Side-chain replacements in a minibinder against a bacterial DUF3293 domain-containing protein

The site on this bacterial DUF3293 domain-containing protein posed a mixed chemical problem. Its strands carried both nonpolar and charged side chains, and its loops exposed polar backbone, so a binder had to cover hydrophobic surface without leaving buried polar groups unpaired. Every structure and binding outcome described here was predicted by computation, and none was measured.

Target sequence: MHPAYFKTQFLTQELVELWPQEFVIVTAYATTGTQWPLEQNEAADRRLESELRVRGGWLMRLTGFSPSTGHAEPGWAFEMLFEEACDLGLRYLQDAIYHVTGDELSVSFCDDRRKQIPVGSFRERLHP

Starting 92-residue minibinder: MKRVRLSPSRRQYFISQARYHLRQLLEARREGGGSPLSPAETEEILERLESADEDEIAEFLAGRPVRTYEEISRAARAWARFLIERHDAARR

Each mutant was made from the template, meaning the best design up to that point, and was compared with it. Residues belong to the binder unless identified as the target's.

(1) S16G and E70D shortened a serine that lay against target F65 and a glutamate that paired with target R61 and touched target P74. The mutant was a better predicted binder and became the template. G16 grazed target T69 and G70, and D70 kept the salt bridge. Y13 reached target T63 and R19 hydrogen-bonded to the backbone of target P67, while R74 lost its salt bridge to target E42. Shorter side chains may have allowed closer seating, but this comparison did not separate their effects.

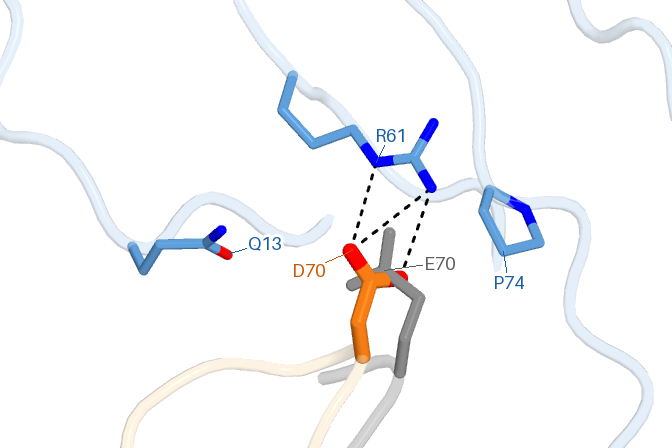
E70D is shown with target Q13, R61 and P74, with the old side chain gray, the new one orange and target residues blue. Here and below, any dashes link polar atoms that lie close in one sampled model; a bond that most other predictions lack is treated as absent in the text.

(2) In helix 1, S9L and Y13I replaced a serine that grazed target P128 and a tyrosine that covered target L11, T63, F65 and A72. The pair was computed to be unfavorable. In a shifted pose, L9 met target F65 and H127, I13 retained only target F65, and Q17 and R19 lost hydrogen bonds to the target backbone. Either replacement could have been responsible.

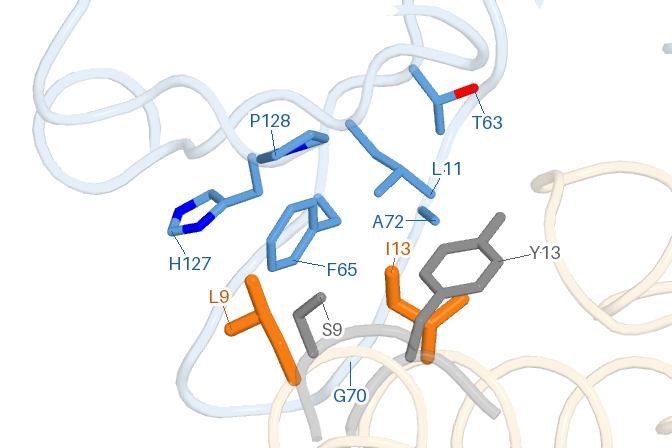
Y13I and S9L are shown with target residues including L11, F65, H127 and P128.

(3) E47R reversed the charge of a helix 2 residue that had no persistent target contact. Predicted binding was essentially unchanged, and the template was kept. R47 also stayed clear of the target, which probably explained the tolerance.

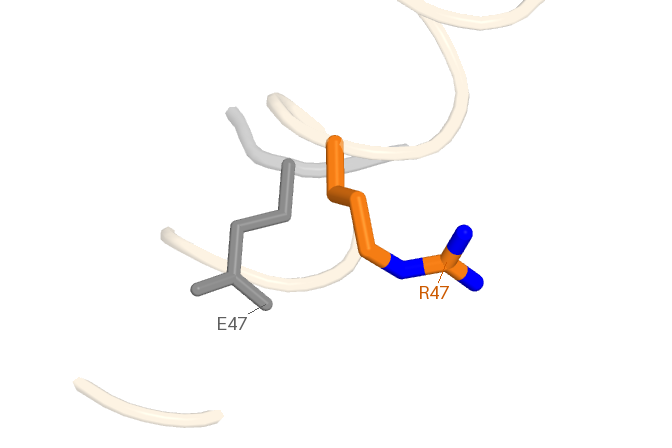
E47R is shown with no target residue near enough to draw.

(4) G16S restored serine where glycine lightly touched target T69 and G70. The reversion came out behind in the prediction. S16 rested on target F65 and the R74 salt bridge returned, but Y13 lost target T63 and R19 lost its bond to target P67. This isolated a benefit of glycine, whose lack of a side chain probably let helix 1 fit more closely.

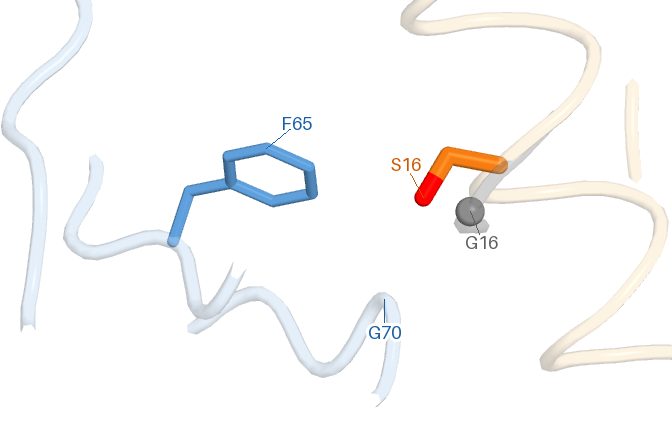
G16S is shown beside target F65 and G70.

(5) Q12F replaced a glutamine that brushed target F65 and P67, and E44R altered a helix 2 residue without lasting target contact. The mutant came out about level in the prediction and was not retained. F12 packed against both of those target residues, while R44 remained unengaged. The added nonpolar contact brought no evident gain.

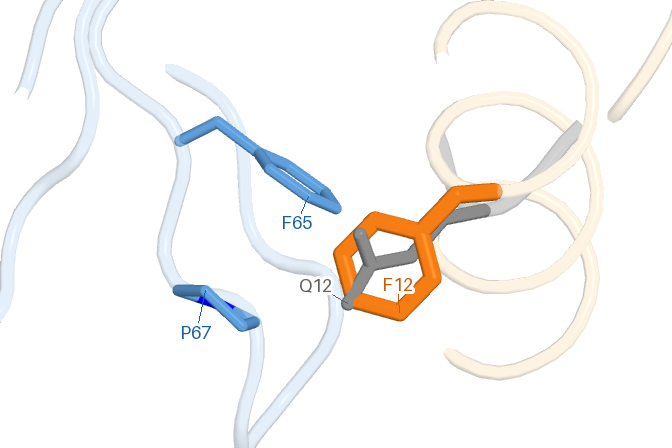
Q12F is shown beside target F65 and P67.

(6) D70S removed the helix 4 carboxylate that paired with target R61. The result was a far poorer predicted binder, for which no reliable pose emerged. A short, neutral serine could not balance the arginine's charge, suggesting that this ion pair was an important anchor.

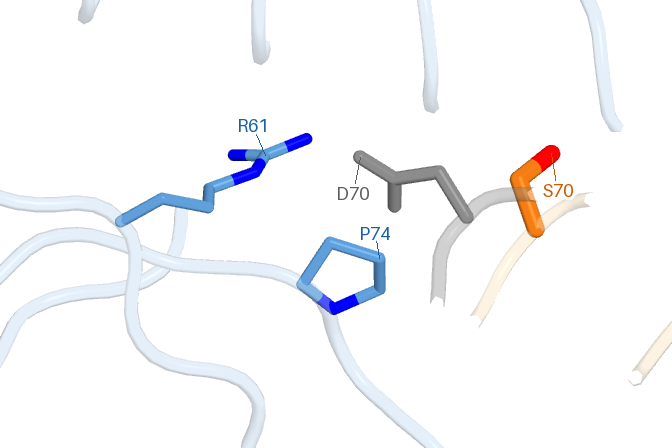
D70S is shown with target R61 and P74.

(7) Y13R and Y69A replaced two tyrosines. Y13 had covered the patch around target F65, while Y69 had contacted target L11, T12, Q13 and P128, hydrogen-bonding to the backbone of the last. The combination was computed to be strongly unfavorable, and the binder could not be placed with confidence. Both a charge on nonpolar surface and the loss of a large ring were plausible causes.

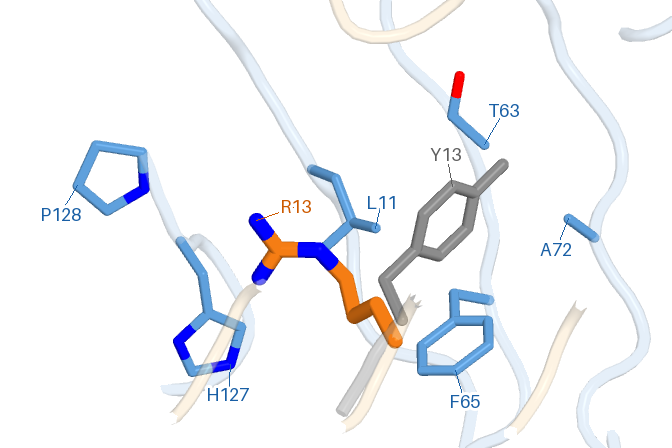
Y13R, laid onto the template's pose, is shown with target residues including L11, T63, F65 and A72.

(8) Q12R and D70Q changed the glutamine near target F65 and P67 and the aspartate paired with target R61. This mutant was a poorer predicted binder. R12 only grazed target F65, and Q70 lay against target P74 without a salt bridge. R74 paired again with target E42, apparently without compensating. The result was consistent with a need for an acid at position 70, although Q12R may have contributed.

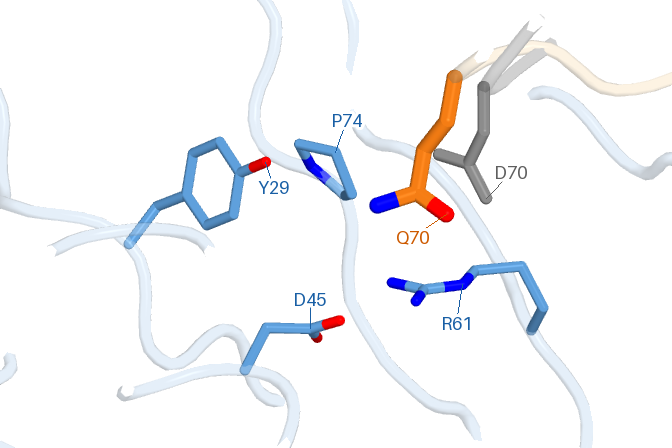
D70Q is shown with target Y29, D45, R61 and P74.

(9) R10Y and Q24F introduced rings where arginine had lightly touched target Q13 and P128, and glutamine target Q35. In the prediction, the mutant fell behind the template. F24 packed against target Q35, but Y10 merely brushed target Q13, and Y69 lost its packing on target P128. A ring against polar glutamine may have offered too little in return, though neither replacement was isolated.

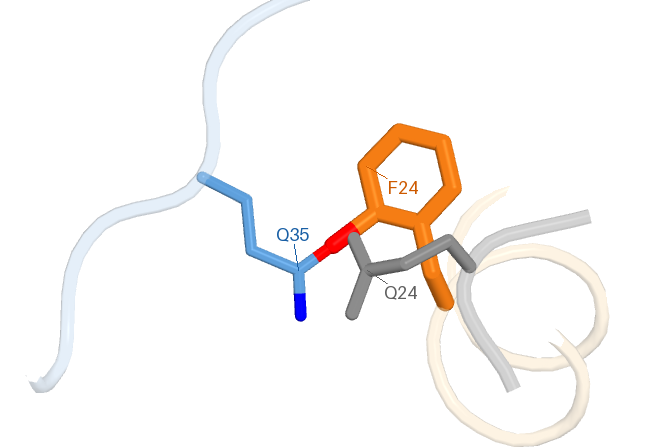
Q24F is shown beside target Q35.

(10) Y13N and R23L replaced the tyrosine on the nonpolar patch and an arginine in marginal contact with target T69. Together they were computed to be unfavorable. The binder adopted a different pose, with N13 hydrogen-bonded to target T63 and L23 making no stable contact. That polar bond was probably a poor substitute for hydrophobic packing.

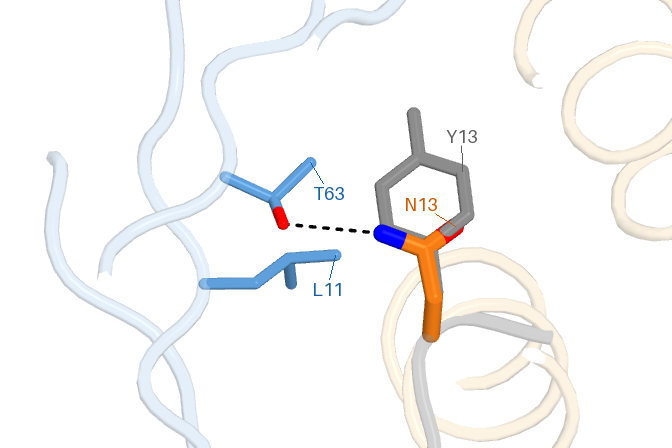
Y13N is shown with target L11 and T63, with the old binder laid onto the new pose.

(11) Y20K replaced a helix 1 tyrosine that rested on target G70 and H71. The mutant came out far behind in the prediction and had no dependable pose. Flexible, charged lysine presumably could not reproduce the ring's broad contact surface.

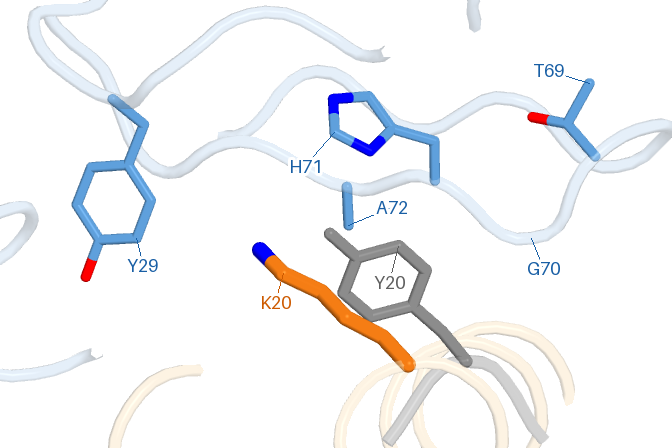
Y20K is shown with target Y29, T69, G70, H71 and A72.

(12) Y13F removed the hydroxyl from the ring on the nonpolar patch, and G16S enlarged the residue beside target T69 and G70. A poorer predicted binder resulted. F13 kept target L11, F65 and A72, S16 met target F65, and R19 lost its bond to target P67. G16S alone had behaved similarly, so there was no clear evidence against phenylalanine.

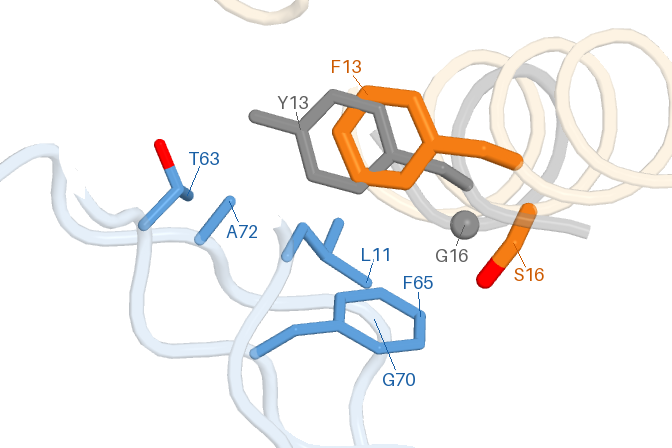
Y13F and G16S are shown with target L11, T63, F65, G70 and A72.

(13) Y13H placed an imidazole where tyrosine had contacted target L11, T63, F65 and A72. It was computed to be highly unfavorable, leaving the binding arrangement uncertain. Although aromatic, histidine was probably too polar for this patch.

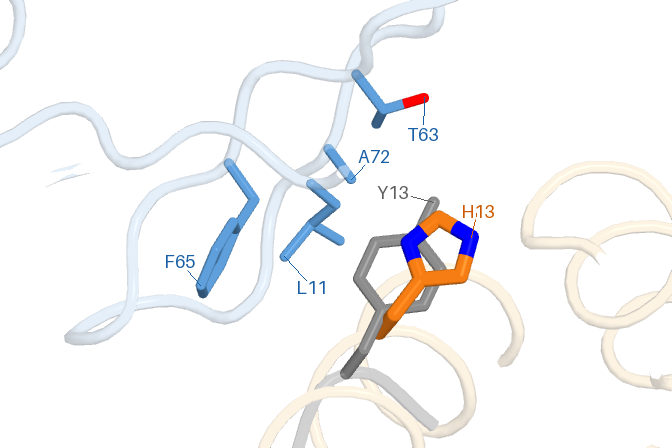
Y13H is shown with target L11, T63, F65 and A72.

(14) Y13I, at the same patch, was combined with E47R, away from the interface. The mutant came out ahead in the prediction and became the template. The pose shifted, with I13 against target L11, F65 and A72. S9 now touched target F65 and hydrogen-bonded to target H127, whereas Q17 and R19 lost their bonds to target G70 and P67, respectively. Because E47R alone had been neutral, Y13I was the likely cause, perhaps because a compact hydrophobic side chain let the helix reseat. This also implicated S9L in mutant 2, since a leucine side chain could not make serine's hydrogen bond.

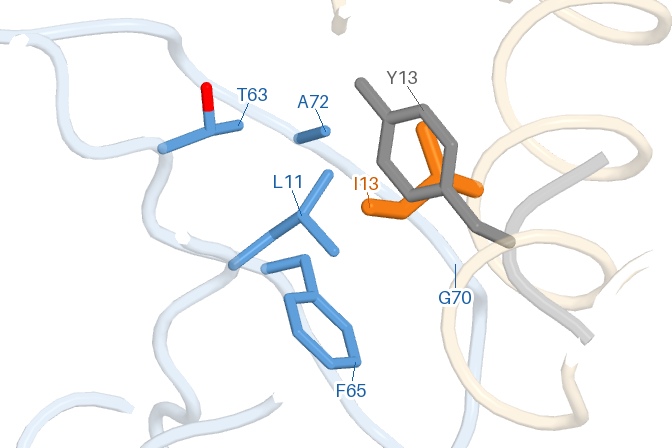
Y13I is shown with target L11, T63, F65, G70 and A72.

(15) Y69F removed the hydroxyl from a tyrosine that now lay against target T63, A72 and P74 and had a backbone hydrogen bond with target Q13. This was a better predicted binder and was carried forward. F69 preserved those contacts, while Y20 gained a hydrogen bond to target N41 and Q12 stopped packing against target P67. Phenylalanine may have avoided the cost of burying an unpaired hydroxyl, but the local contacts did not explain the gain.

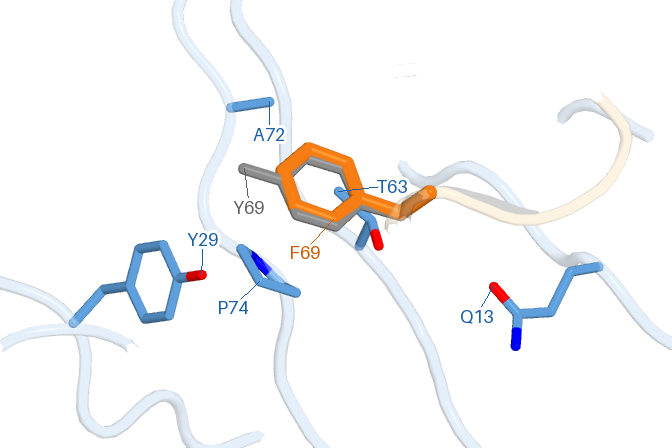
Y69F is shown with target Q13, Y29, T63, A72 and P74.

(16) R10W replaced an arginine that by now rested on target L11 and hydrogen-bonded to the backbone of target T12 and P128. The mutant was a much poorer predicted binder, with no trustworthy pose. The rigid indole probably lacked arginine's reach and its ability to bridge backbone carbonyls.

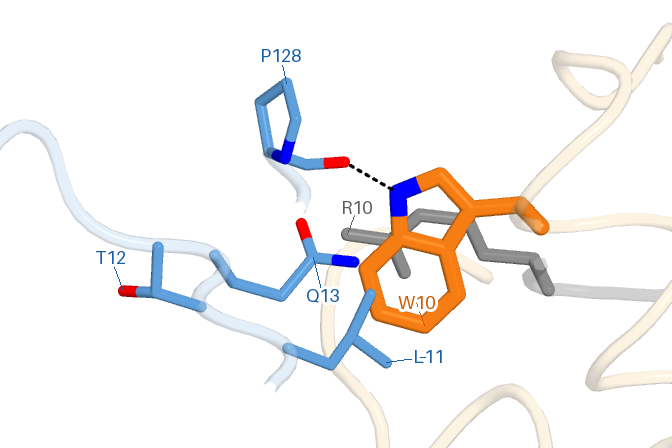
R10W is shown with target L11, T12, Q13 and P128.

The best design was mutant 15, which carried Y13I, S16G, E47R, Y69F and E70D and was a far better predicted binder than the starting design, with a confidently modelled interface.

Final sequence: MKRVRLSPSRRQIFIGQARYHLRQLLEARREGGGSPLSPAETEEILRRLESADEDEIAEFLAGRPVRTFDEISRAARAWARFLIERHDAARR

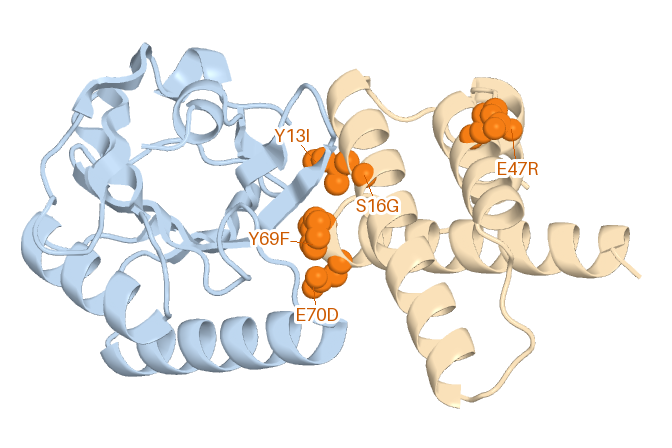
The final complex is shown with the target pale blue, the binder pale orange and side chains that differ from the start as orange spheres.

Overall, the predictions favored an interface carried by helices 1 and 4. Helix 1 did best with hydrophobic isoleucine at position 13 against target L11, F65 and A72, and with glycine at 16. Around these, the predictions favored serine at 9 for target H127, arginine at 10 for the target backbone, and tyrosine at 20, which finally lay against target Q35 and L38 and bonded to target N41. On helix 4, they favored phenylalanine at 69 against target T63, A72 and P74, and aspartate at 70 opposite target R61. They argued against strongly polar residues at 13, serine at 16, aromatic rings at 10, lysine at 20 and neutral residues at 70, while the charge reversals on helix 2 made little computed difference.